Mutating a minibinder against a staphylococcal HNH endonuclease family protein

The starting design is an 81-residue helical minibinder that lays its second and third helices against a Staphylococcus protein of the HNH endonuclease family. All structures are predictions, and every effect on binding is judged by computer rather than by experiment.

Target sequence, possibly a single domain: MSDNQTIQYAKQLRISKSDGKKIRYILKTIYDLAFGNEMIVNSNTQYVNLEHILPQNPKEDSTWLKTFDKKTLDDYINSLGNLTLILGKKNSSLGNKEFYEKRVLLKESKISQNHEIADNDSWGKKEIEDRTEYLANKIIQIWKKN

Starting binder: MSEETKRQIEEARRKAEDFMRRLRSREGDSDEDADEAEELSELFLRRAREAKKRGDDELYRAVAGLALAIVIALMEAMADQ

Binder helix 3 presents L68, V71, I72, L74, M75 and M78 to a largely hydrophobic surface that includes target Y9, L13, Y25, I26, I139 and W143. On helix 2, binder D35 and E38 form salt bridges with target K21 and R24. Mutations are always in the binder, and each variant is built on and compared with the incumbent, the best design so far.

Q: What do A67Y, L68Y and V71M do together?

A: They bring a large predicted loss. Both tyrosines lie against target T29 and F35, position 67 loses its backbone hydrogen bond to target Y25, and positions 68 and 71 leave target I139. The binder shifts, probably because the added bulk does not fit the original arrangement.

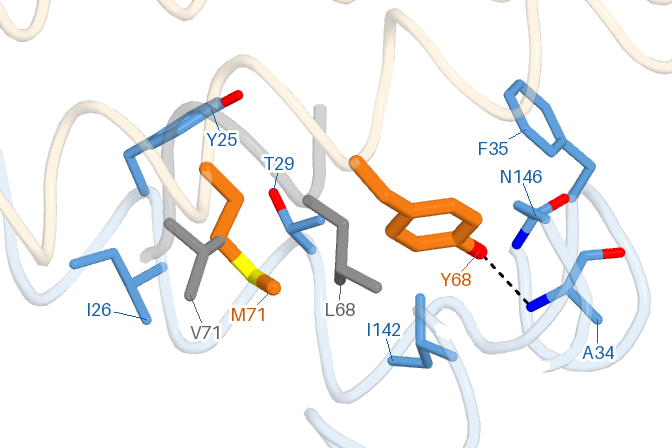
L68Y and V71M near target Y25, T29 and F35, with old side chains gray, new ones orange and target residues blue. Throughout, dashed lines are the polar contacts of just the one model drawn; only those that persist from model to model count as bonds in the text.

Q: How do I70V, M75V and E76L fare?

A: The predicted loss is large. Binder V70 still meets target Y25, and L76 touches target M1 and Y9. However, methionine 75 rested against target Y9, A10, L13 and I139, whereas valine only grazes that region and may be too short to fill it.

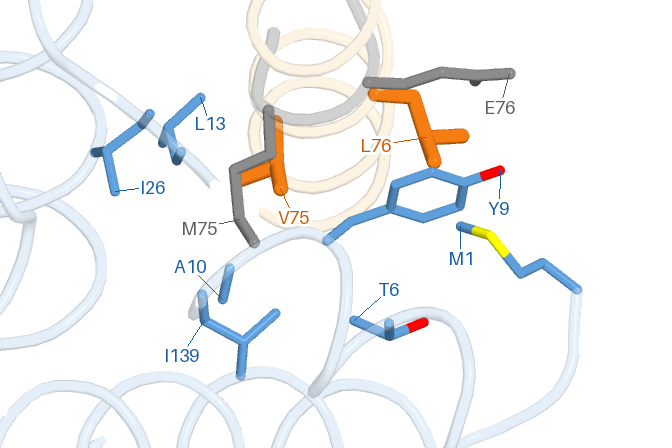
M75V and E76L with target M1, Y9, A10 and L13.

Q: What follows from A34R, E42G and L74F?

A: A large predicted loss follows, and the binder cannot be placed reliably, so its new contacts are unknown. Arginine might be repelled by target K21, glycine could weaken helix 2, and phenylalanine may crowd the leucine's place among target K22, Y25 and I26.

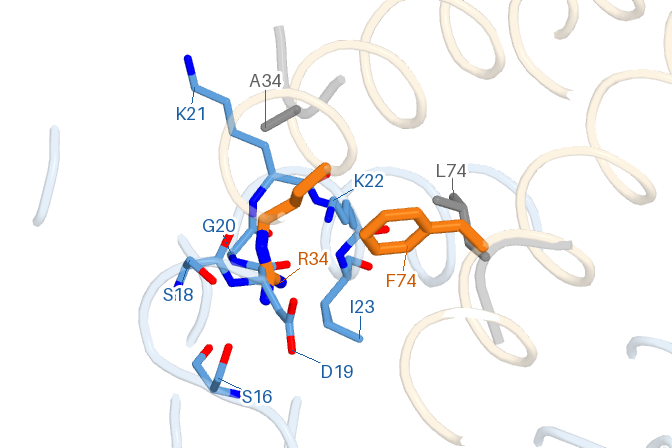
A34R and L74F, laid onto the earlier design's pose, near target S18, K21 and K22.

Q: What about Y60L with L74I?

A: This pair gives a predicted loss. Binder I74 keeps the leucine's partners, while position 60 gives up a faint touch on target L33 and binder M78 leaves target K22. Isoleucine branches nearer the backbone and may sit differently, but the contacts do not single out a cause.

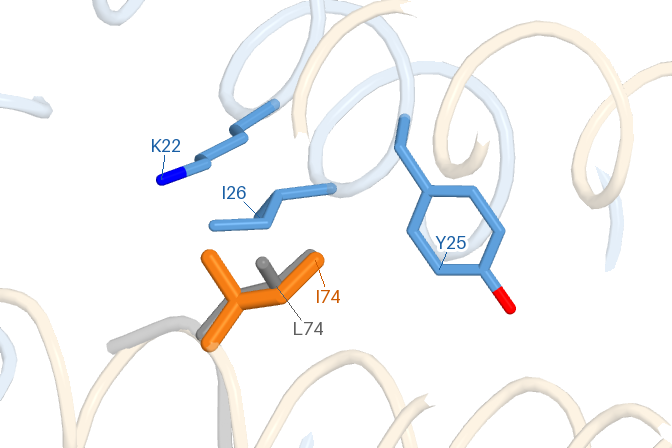
L74I with target K22, Y25 and I26.

Q: How does the design respond to E42F, G65Y and E76I?

A: Predicted binding is about unchanged. Binder Y65 leans on target W143, I76 adds target M1 to its contact with target Y9, and F42 finds no lasting partner. Extra hydrophobic contact at these edges seems to count for little.

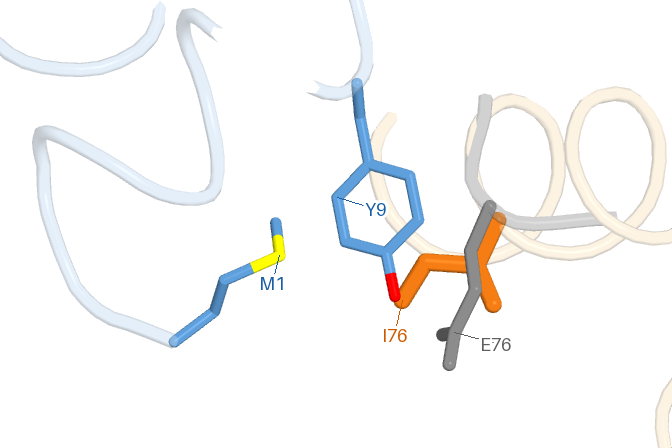
E76I with target M1 and Y9.

Q: What is the effect of A67R, I70V and M75I?

A: The result is a predicted gain, and this variant becomes the incumbent. Binder R67 keeps the backbone hydrogen bond to target Y25, adds a salt bridge with target D32 and lies along target L33. Binder V70 stays on target Y25, and I75 holds target Y9 and L13, which valine only grazed. Binder S30 also gains hydrogen bonds to target S18 and K22. The new charge pair is a plausible contributor, though it is not tested alone.

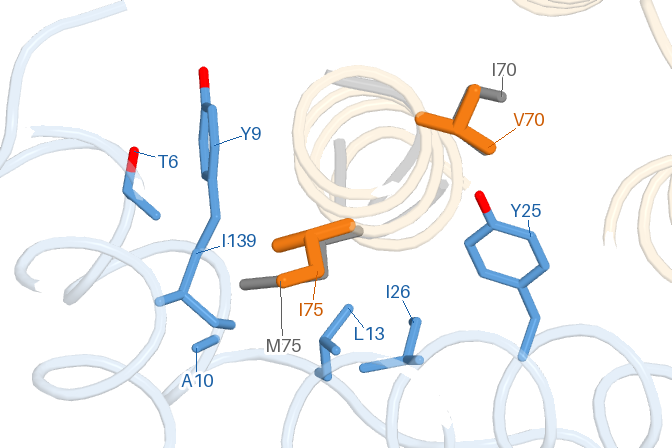
M75I and I70V with target Y9, L13 and Y25.

Q: Where do E38N and V71F lead?

A: They lead to a large predicted loss. Asparagine, shorter and uncharged, drops the salt bridge to target R24. Binder F71 extends to target I30 and I142, but binder S41 and F44 come off target Y25. The ring may be wedging the surfaces apart despite its wider reach.

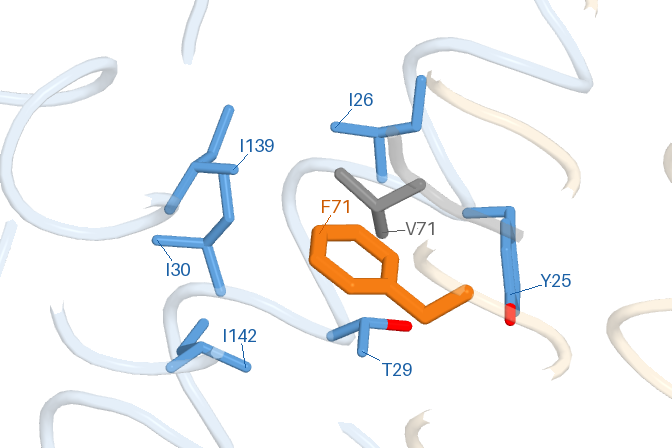
V71F with target Y25, I26, T29, I30 and I142.

Q: What happens with A34G and L68I?

A: There is a predicted gain, and both mutations join the incumbent. Binder I68 trades target L33 for I139 while keeping I142 and W143. Glycine 34 eases off target K21 and K22, and binder S30 gains a hydrogen bond to the backbone of target S18. Isoleucine may suit the hydrophobic patch better, or glycine may let helix 2 settle.

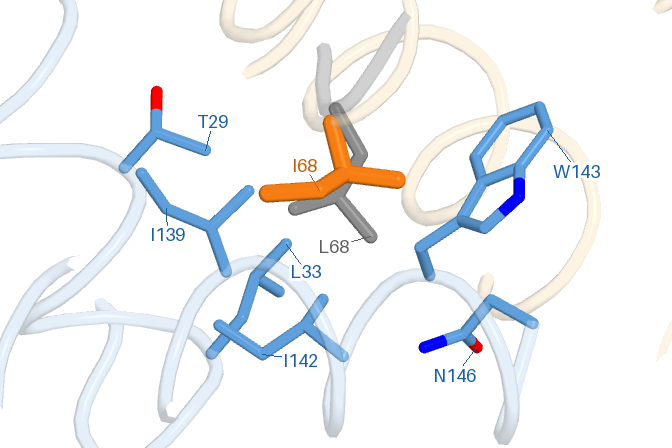
L68I with target L33, I139, I142 and W143.

Q: How do D33I, E38M and A79I compare?

A: They come out about level in predicted binding. Binder M38 exchanges the salt bridge for packing along target K21, R24 and Y25, which suggests that a long side chain can substitute for charge here. Binder I33 meets target K22, and I79 spreads from target Y9 to Q12 and L13, without net benefit.

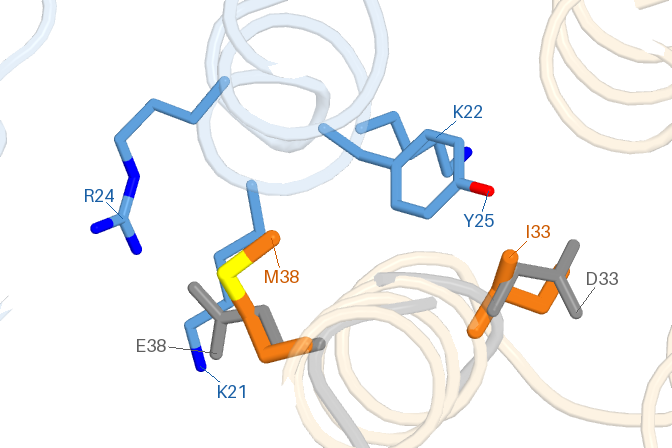
E38M and D33I with target K21, K22, R24 and Y25.

Q: What do S30D, G34E and L45K change?

A: Predicted binding hardly moves. Binder E34 gains a salt bridge with target K22 and hydrogen bonds to nearby target backbone, while binder K45 pairs with target D32 and E38. But E34 also sits near the negative target D19, and binder D30 loses the serine's bonds to target D19 and K22. These effects may cancel.

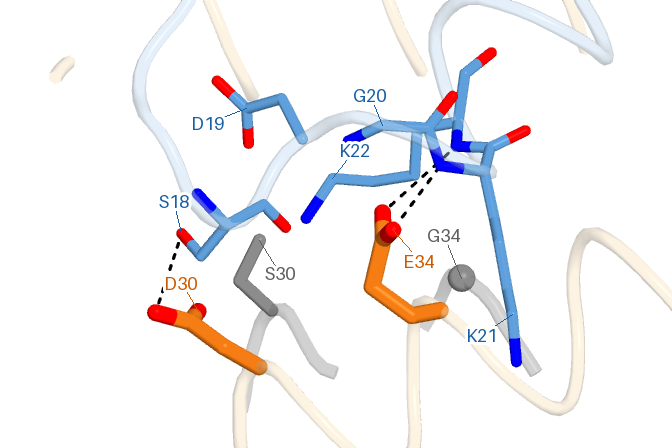
G34E and S30D with target S18, D19, K21 and K22.

Q: And E38Q, F44M and A79K?

A: No clear gain or loss is predicted. Binder Q38 is as long as glutamate and still reaches target R24, now by a hydrogen bond. Binder M44 only brushes target Y25, and K79 keeps the contact with target Y9. Again, reach seems to matter more than charge at position 38.

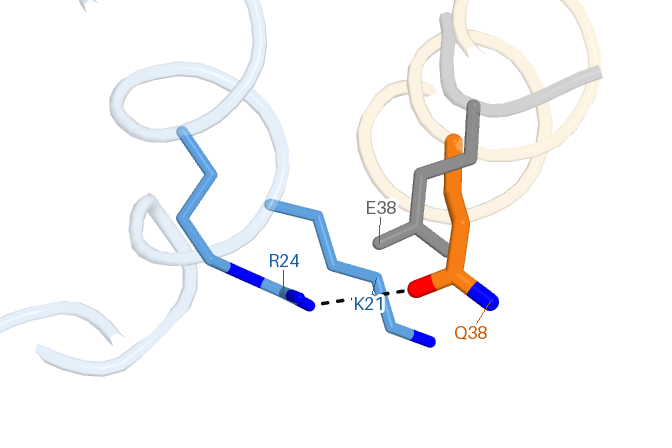
E38Q with target K21 and R24.

Q: What comes of D31L with R67I?

A: A large loss is predicted. Binder L31 rests on target S18, and I67 keeps the backbone hydrogen bond while touching target Y25, T29 and L33. The salt bridge to target D32 is gone, however. Hydrophobic contact probably cannot replace it, although removing the charge at position 31 could also contribute.

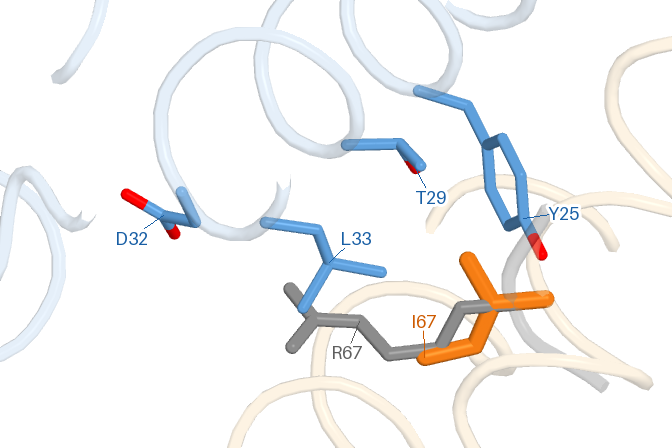
R67I with target Y25, T29, D32 and L33.

Q: How do D33Y, Y60N and I68Q turn out?

A: The variant shows a predicted loss. Neither binder Y33 nor N60 holds on to the target. Binder Q68 hydrogen-bonds to the backbone of target I139 and still meets target W143, but gives up the packing against target I139 and I142. A polar amide is probably a poor match for this greasy patch.

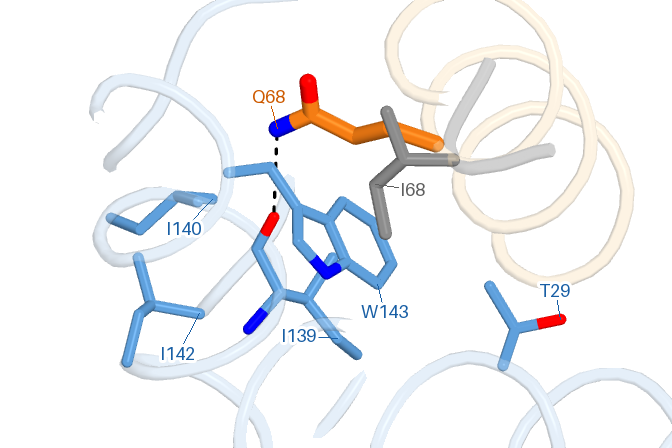
I68Q with target I139, I142 and W143.

Q: What results from S41G and K52Q?

A: The prediction stays much the same. Binder G41 has little contact with target Y25, and Q52 loses the salt bridge to target E38, only skimming target N37. That bridge appears dispensable, perhaps because it is exposed to water.

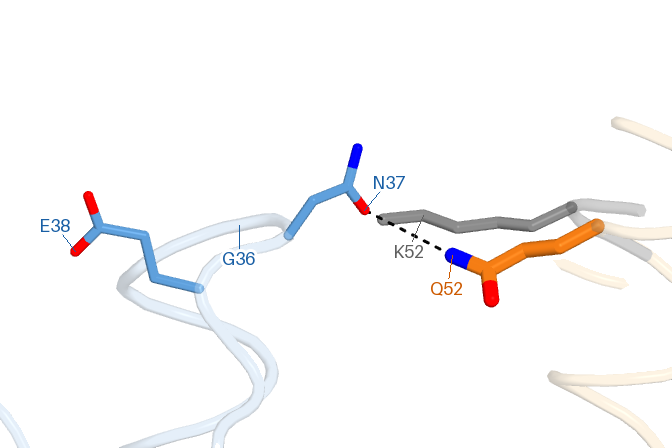
K52Q with target N37 and E38.

Q: What about S41P, K52Y and V71L?

A: Together they produce a large predicted loss. Binder L71 loses target Y25, Y52 moves onto target I40 and V41, and S30 loses its hydrogen bonds to target S18 and D19. Binder P41 still touches target Y25, but proline can distort a helix, so the larger residue at 71 is not the only suspect.

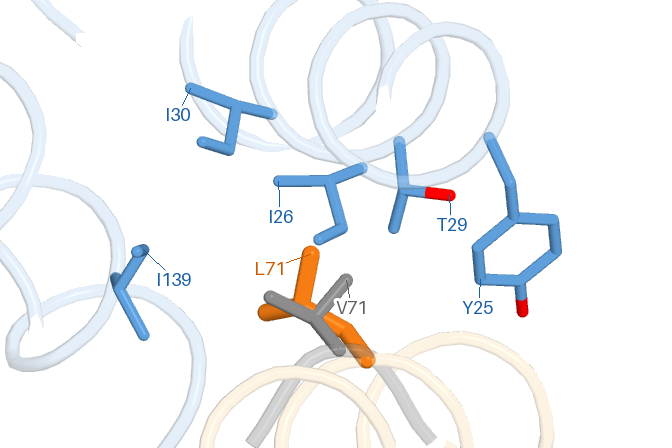
V71L with target Y25, I26, T29 and I139.

Q: How do E38N, S41V and Y60K perform?

A: The outcome is a predicted loss. Binder V41 stays on target Y25 and K60 skims target G36, while N38 again fails to reach target R24. Asparagine's shortness is a reasonable explanation, but every variant replacing binder Y60 also loses ground, so that residue may matter more than its faint contacts suggest.

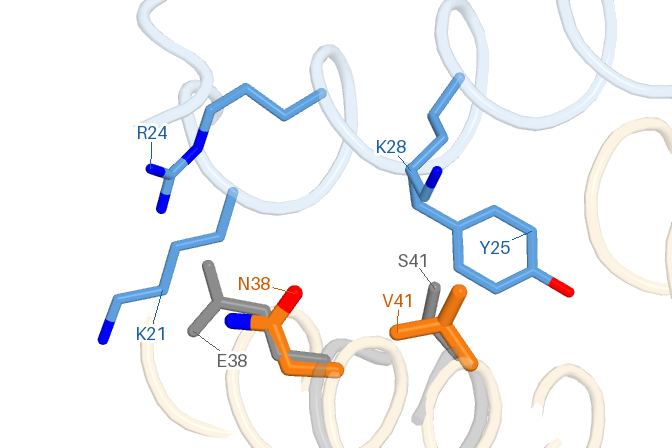
S41V and E38N with target K21, R24 and Y25.

Q: What do V71K and M78K do?

A: They cause a large predicted loss, leaving no dependable model of the complex. Binder V71 sat among target Y25, I26, T29 and I139, and binder M78 against target L13, D19, K22 and I23. Lysines would probably bury charge on these mostly hydrophobic surfaces, which is costly.

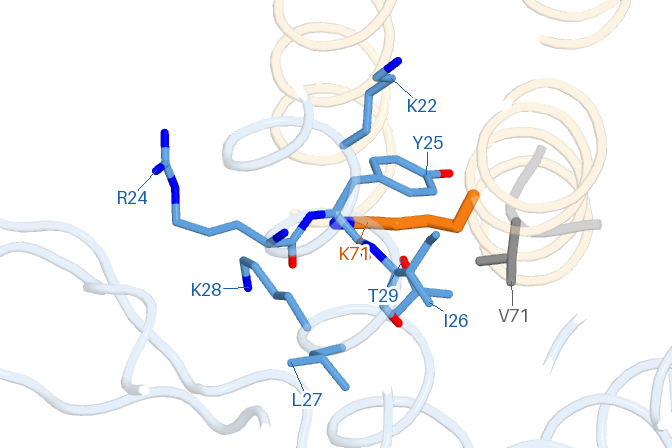
V71K, laid onto the earlier design's pose, with target Y25, I26 and T29.

The best design overall carries A34G, A67R, L68I, I70V and M75I. It shows a large predicted gain over the start, and its interface is modelled with confidence.

Final binder: MSEETKRQIEEARRKAEDFMRRLRSREGDSDEDGDEAEELSELFLRRAREAKKRGDDELYRAVAGLRIAVVIALIEAMADQ

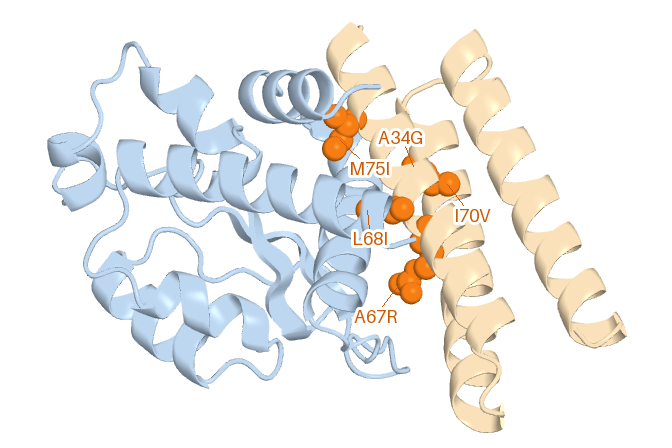
The final complex, with the target pale blue, the binder pale orange and side chains that differ from the start as orange spheres.

Since mutations come in groups, lessons about single positions remain inferences. The predictions favor a closely fitted hydrophobic face on binder helix 3: isoleucine at 68 against target I139, I142 and W143, valine at 71 against target Y25 and I26, leucine at 74, isoleucine at 75 against target Y9 and L13, and methionine at 78. Beside that face, they favor arginine at 67 paired with target D32. On helix 2, they favor a side chain at 38 long enough to reach target R24, whether glutamate, glutamine or methionine, while binder positions 52 and 79 look tolerant.

The predictions disfavor anything larger than valine at 71, tyrosine or isoleucine at 67, asparagine at 38, and polar or charged side chains within the hydrophobic face. Replacing binder Y60 or L74, or putting proline in helix 2, also accompanies predicted losses, and extra contacts around the rim bring no clear predicted gain.